Q: The target is a bacterial cyclophilin TM1367-like domain-containing protein: MTKKQIMLDFGGLVLEAELFDTAIAKRFEAHLPYTVSLTQWGEELYGSVGIDLGEENPVPDIPAGGIAYSRRGNYVCIFFGQTPAWPVEHIGRIAGDQWERLVENPGLDAVTIR

The starting binder is a nanobody, numbered sequentially along its chain: AVQLQASGGGFVQPGGSLRLSCAASGFTFSRNVMGWFRQAPGKEREFVSYISGSGRITYYADSVKGRFTISRDNSKNTVYLQMNSLRAEDTATYYCAKIGWPDALYNDGGAVYWGQGTQVTVSS

Co-folded model of the target and the binder:
Amino acid sequence: MTKKQIMLDFGGLVLEAELFDTAIAKRFEAHLPYTVSLTQWGEELYGSVGIDLGEENPVPDIPAGGIAYSRRGNYVCIFFGQTPAWPVEHIGRIAGDQWERLVENPGLDAVTIR
Amino acid sequence: AVQLQASGGGFVQPGGSLRLSCAASGFTFSRNVMGWFRQAPGKEREFVSYISGSGRITYYADSVKGRFTISRDNSKNTVYLQMNSLRAEDTATYYCAKIGWPDALYNDGGAVYWGQGTQVTVSS
Repeated sequence: MTKKQIMLDFGGLVLEAELFDTAIAKRFEAHLPYTVSLTQWGEELYGSVGIDLGEENPVPDIPAGGIAYSRRGNYVCIFFGQTPAWPVEHIGRIAGDQWERLVENPGLDAVTIR
Repeated sequence: AVQLQASGGGFVQPGGSLRLSCAASGFTFSRNVMGWFRQAPGKEREFVSYISGSGRITYYADSVKGRFTISRDNSKNTVYLQMNSLRAEDTATYYCAKIGWPDALYNDGGAVYWGQGTQVTVSS
């Protein structure tokens, strides 16, 4: 299956991203769109998607710009320079270096993923 | 293994200043939130400040905001706490920490690795 193109819409900031074709990423895709209330933790944004998508291949490290799902808390996580606190499912990535805009825009508190 | 060594404590008069340092090893320093906690005798350990891996994002407990400044030097794997306008209530053992998750800011429940503490005593 081909990778899914998505948008991360933070309101005044919209970033292009893609979901991978892994099992958890496909399950995540099946429930698009999401509106997620976000918490910032260092160089990570996270929030609950309210759905248990399971766990298949959690990894201890996500590159900057990476999008992940954590079964612990049912979180979508967006990393822009930080190591995950525990292994998470790497489900996608923000295109190119657009993730750098997240460092420049502290205080983002919601995202629409579509 | 994670190792954190805090230093720079001492005796100081109210209104004085101290600078704490914490040397870190055993992990990718620049990709981890670092912070400071403190514990006064007979009290629970409390959050003081944290700094993001790149150093661009900082946060302070209300009790120290405007008086303390956290910084880091990723080339030296070192985090600092500049403490100005010190008060008697700042007297505590100060601990450097690698903070894995935000729960640790409020209840020690998150993934946190502690260093050895350094004593700060503010006394007239």

A: All structures and outcomes here are computed predictions, untested by experiment.

Q: Does Y50->D in the binder's CDR2 leave binding intact?

A: No, it is predicted to impair binding severely. Y50 rests against the target's W41, and with aspartate the binder has no reliable placement. A short, charged side chain is probably a poor substitute for an aromatic ring beside tryptophan.

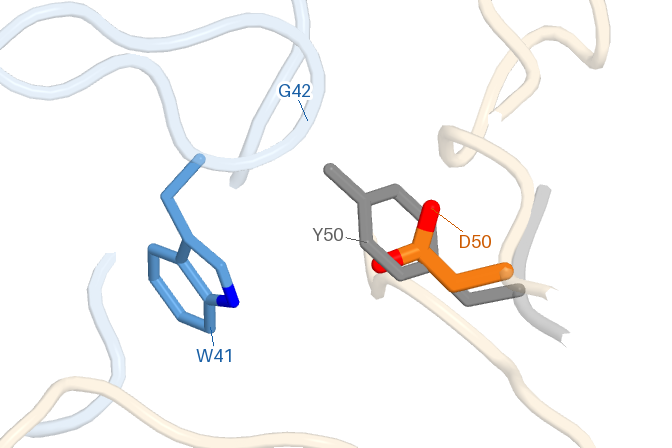
Y50->D beside target W41 and G42, with the old side chain gray, the new one orange and target residues blue. Throughout, dashed lines are the polar contacts of just the one model drawn; the text counts only contacts that most of the models share.

Q: Tell me plainly whether S54->T in CDR2 helps or harms binding.

A: Neither, really, in the predictions, so serine stays. Both residues hydrogen-bond to the target's E43 through backbone and side chain. Threonine adds some packing against E43, but the shared hydroxyl seems to matter more than the extra methyl.

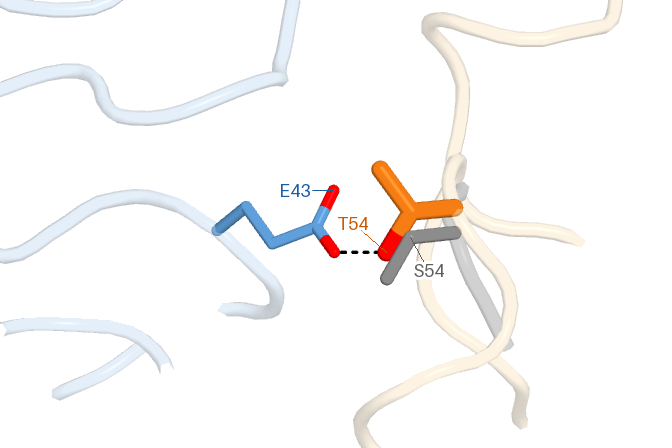
S54->T beside target E43.

Q: Does W101->H in CDR3 weaken the interaction with the target?

A: No, the modelled interaction is essentially unaffected, and tryptophan stays. W101 nestles among the target's W41, Y46, Y75, A85 and W86, and histidine reaches all but Y75, suggesting that a smaller ring can serve. Elsewhere, binder R31 loses hydrogen bonds to the target's backbone while making other contacts, and binder R56 gains a salt bridge to target E100, so gains may offset losses.

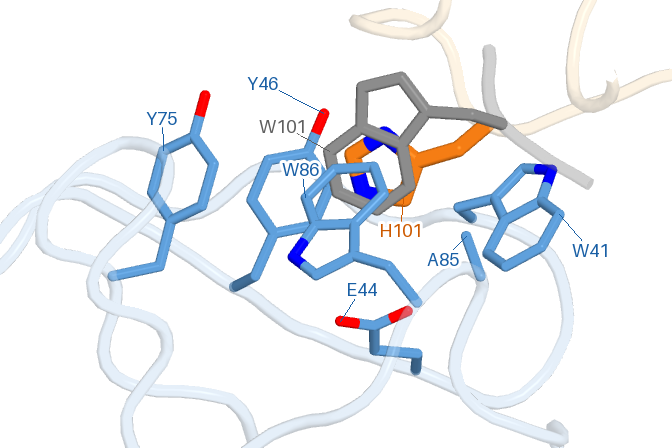
W101->H among target W41, E44, Y46, Y75, A85 and W86.

Q: Would R31->A in CDR1 likely compromise the binder's hold?

A: Yes, the hold is expected to loosen. R31 forms a salt bridge with the target's D61 and hydrogen-bonds to the backbone of its I62, Q82 and T83. The mutant has no dependable pose, plausibly because alanine lacks arginine's charge and reach.

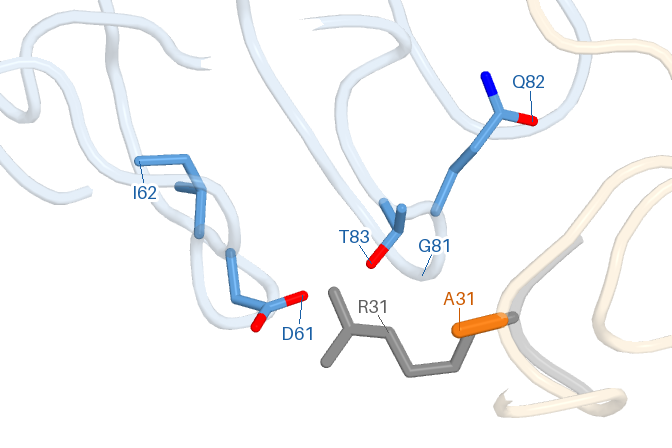
R31->A near target D61, I62, G81, Q82 and T83.

Q: Is the CDR2 mutant I57->S worse at binding than the best design so far?

A: Yes, it is predicted to be worse. I57 only grazes the target's Q40, G42 and E43, yet with serine the binder's placement becomes uncertain. Such light contacts do not readily explain the loss.

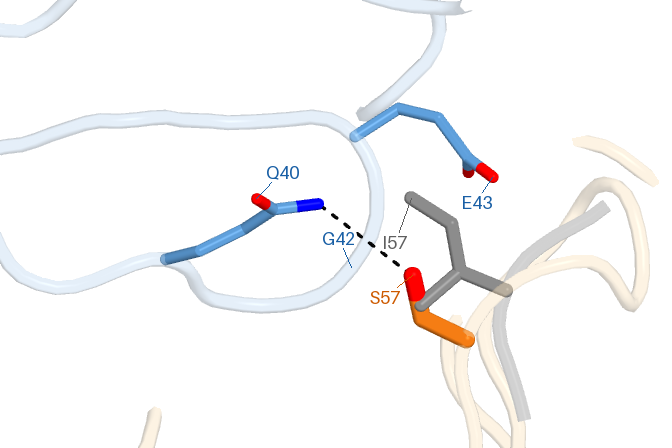
I57->S near target Q40, G42 and E43.

Q: Does I57->H make this nanobody a weaker binder?

A: No, a stronger one by prediction, and the substitution is carried forward. Histidine hydrogen-bonds to the target's Q40 and lies against both Q40 and P106. Its ring may offer a polar group at a distance serine cannot span, while isoleucine has none to offer. Binder R31 also gains hydrogen bonds to target G81 and T83, and binder G53 to target E43, although binder S52 loses its packing against E43.

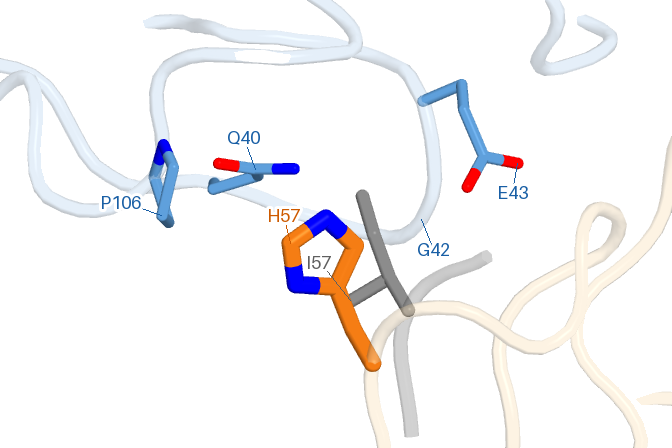
I57->H near target Q40, G42, E43 and P106.

Q: With H57 in place, does N32->D in CDR1 leave binding intact?

A: No, it impairs predicted binding. Either residue merely brushes the target's Q82 and T83, but with aspartate the neighbouring binder R31 loses a backbone hydrogen bond to T83. The substitution may unsettle the loop that presents the arginine.

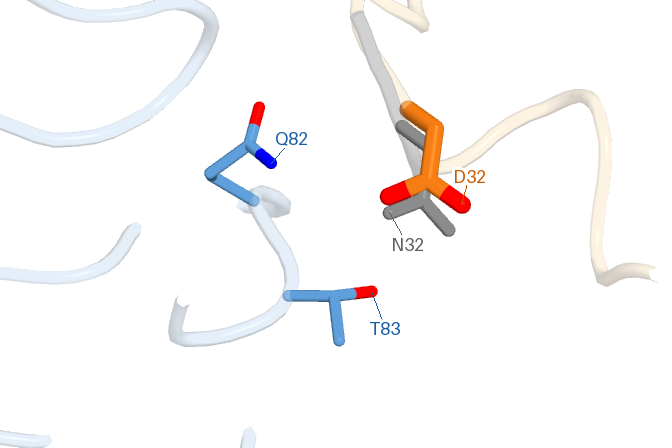
N32->D beside target Q82 and T83.

Q: Does N32->L help or harm the nanobody's binding?

A: It harms predicted binding greatly, leaving no trustworthy pose. Leucine is close to asparagine in size but has no polar group. Since N32 makes so little contact with the target, its amide may instead support the shape of CDR1.

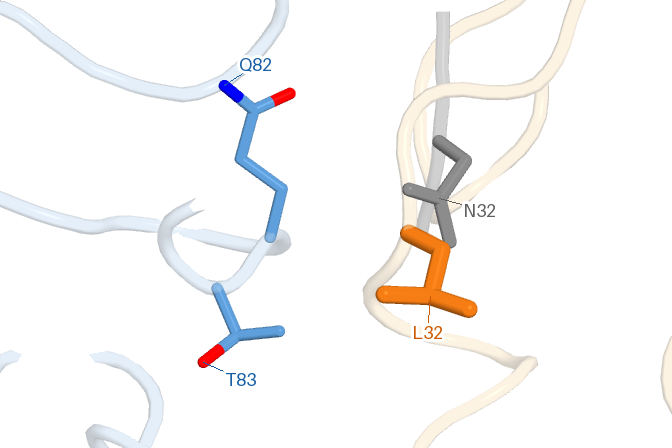
N32->L beside target Q82 and T83.

Q: Does the binder substitution R31->D weaken the interaction?

A: Yes, the computed interaction weakens sharply, and no convincing complex emerges. Arginine pairs with the target's D61 and bonds to nearby backbone, now including target G81. Aspartate is probably too short for that network and may be repelled by D61.

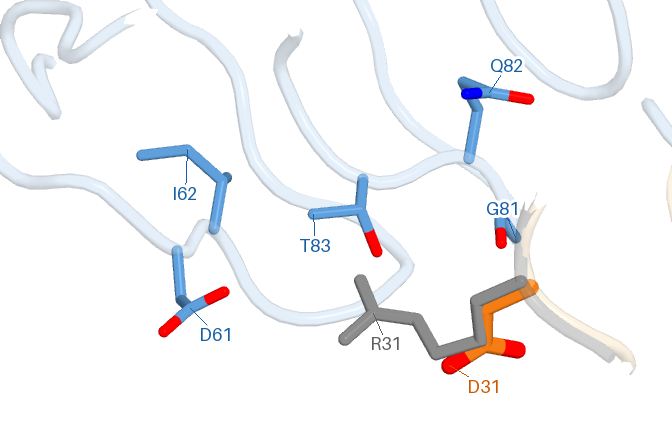
R31->D near target D61, I62, G81, Q82 and T83.

Q: Would R31->L likely compromise the binder's hold?

A: Yes, badly, according to the prediction, which again gives no reliable placement. Leucine has bulk, but its side chain can form neither the salt bridge nor the hydrogen bonds. Taken with alanine and aspartate, it suggests that this site needs arginine's positive, hydrogen-donating tip.

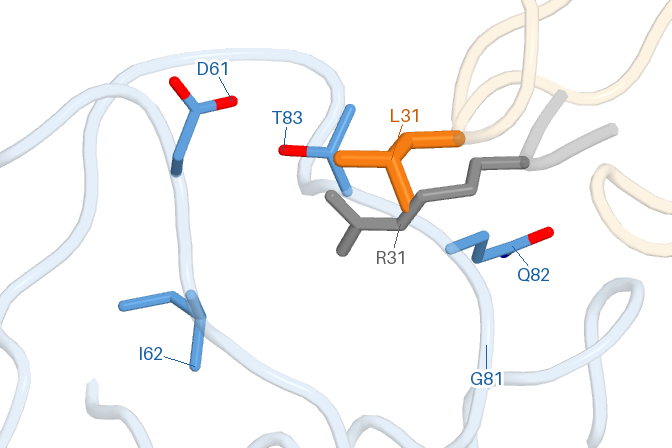
R31->L near target D61, I62, G81, Q82 and T83.

Q: Is the CDR3 mutant I99->F worse at binding than the best design so far?

A: Yes, it is predicted to be far worse. I99 is among the binder residues enclosing the target's W41, and with phenylalanine the pose is uncertain. Both are hydrophobic, so the likely problem is fitting a larger, rigid ring into that space.

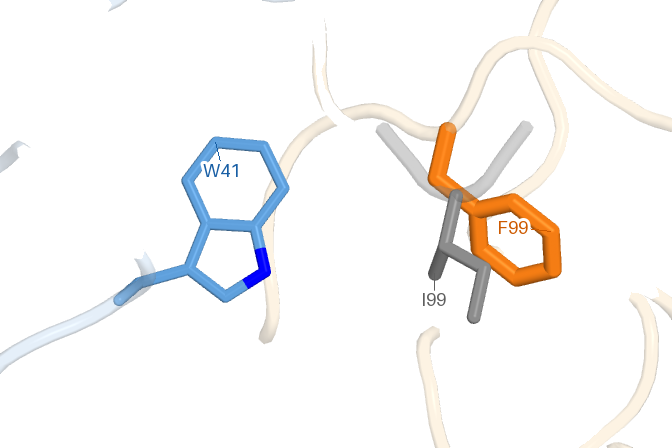
I99->F beside target W41.

Q: Does G100->L in CDR3 make the nanobody a weaker binder?

A: No, it is expected to be a stronger one, and L100 joins H57 in the best design so far. Leucine keeps glycine's backbone hydrogen bond to the target's W41 and adds no clear contact, so the contacts leave the gain unexplained. Replacing flexible glycine might steady the loop.

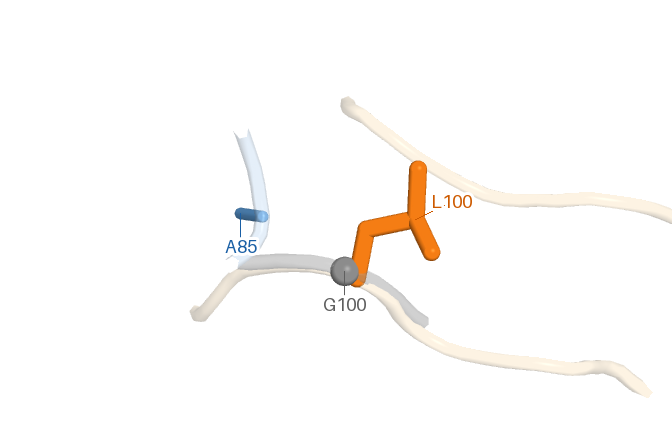
G100->L near target A85.

Q: Does P102->Y in CDR3 leave binding intact?

A: No, modelled binding suffers. Tyrosine leans on the target's W41 as proline does, and binder H57 even picks up contact with target P106. The contacts offer no explanation, but proline's constrained backbone may help shape CDR3.

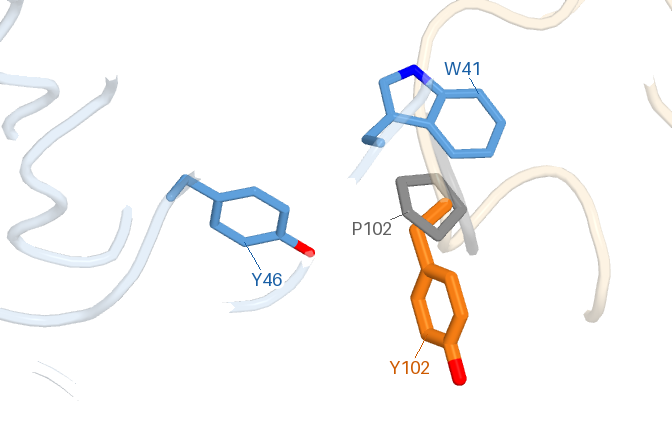
P102->Y near target W41 and Y46.

Q: Tell me plainly whether A111->L in CDR3 helps or harms.

A: It helps predicted binding and is kept alongside H57 and L100. Alanine makes no consistent contact with the target, whereas leucine reaches its W86. Binder L100 now also settles against target A85. The longer side chain probably extends the cover over this hydrophobic patch.

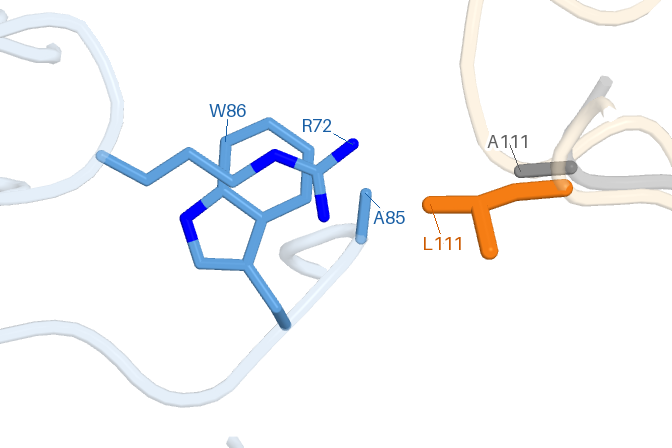
A111->L near target R72, A85 and W86.

Q: Does N32->S in the binder weaken the interaction?

A: Yes, it weakens the computed interaction. Serine keeps only a faint contact with the target's T83. Binder R31 loses its hydrogen bond to target G81, and binder S54 its packing against target E43, although R31 and H57 gain other contacts. As with aspartate and leucine, the inference is that asparagine supports CDR1 better.

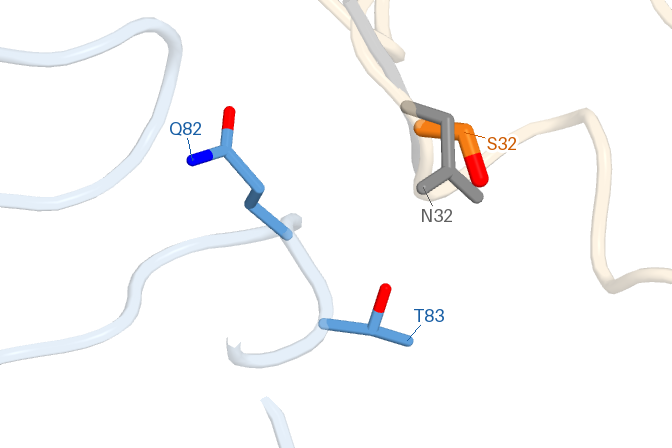
N32->S beside target Q82 and T83.

Q: Would G53->H in CDR2 likely compromise the binder's hold?

A: Yes, the predicted hold is far weaker. Glycine hydrogen-bonds to the target's E43 through its backbone. Histidine uses its side chain instead and presses against target E43, G81 and Q82, while binder H57 gains contact with E43 and binder S54 loses packing there. The added contacts do not account for the loss, though crowding or backbone strain might.

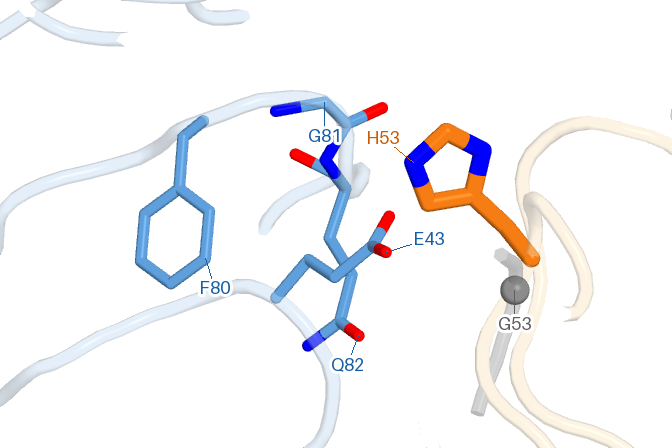
G53->H among target E43, F80, G81 and Q82.

Q: Is the CDR3 mutant P102->F worse at binding than the best design so far?

A: Yes, it is computed to be worse. Phenylalanine preserves the contact with the target's W41, but binder L111 loses its hold on target W86. Tyrosine also falls short here, which points to the loss of proline or the bulk of the ring more than to tyrosine's hydroxyl.

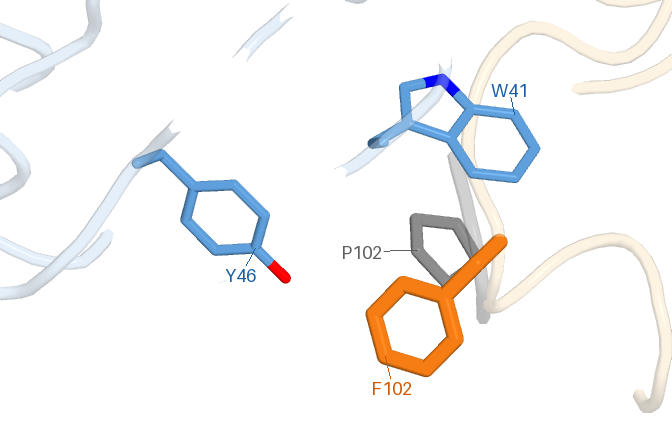
P102->F near target W41 and Y46.

Q: Which design is best overall?

A: The one carrying I57->H, G100->L and A111->L. It is predicted to bind far better than the start, with a confidently modelled interface.

Its sequence is: AVQLQASGGGFVQPGGSLRLSCAASGFTFSRNVMGWFRQAPGKEREFVSYISGSGRHTYYADSVKGRFTISRDNSKNTVYLQMNSLRAEDTATYYCAKILWPDALYNDGGLVYWGQGTQVTVSS

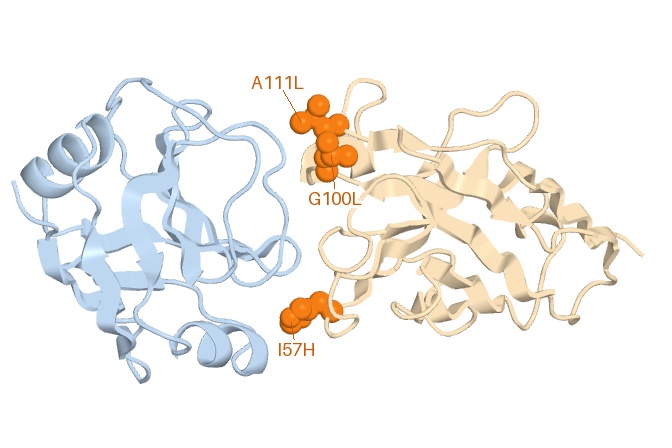
The whole final complex, with the target pale blue, the binder pale orange and side chains that differ from the start as orange spheres.

Q: What does this target want from a binder?

A: The predictions favor a close hydrophobic fit around the target's W41, supplied by binder V33, Y50, I99, W101 and P102. Leucines at binder positions 100 and 111 extend that surface to target A85 and W86, and position 101 accepts histidine as well as tryptophan.

They also favor specific polar partners: arginine at binder position 31 for target D61 and the nearby backbone, small hydroxyl-bearing residues at binder positions 52 and 54 for target E43, and histidine at binder position 57 for target Q40.

In the binder, they argue against replacing R31, putting aspartate at 50, or introducing aromatic rings at 53, 99 or 102. They also favor keeping N32, which seems to matter despite hardly meeting the target.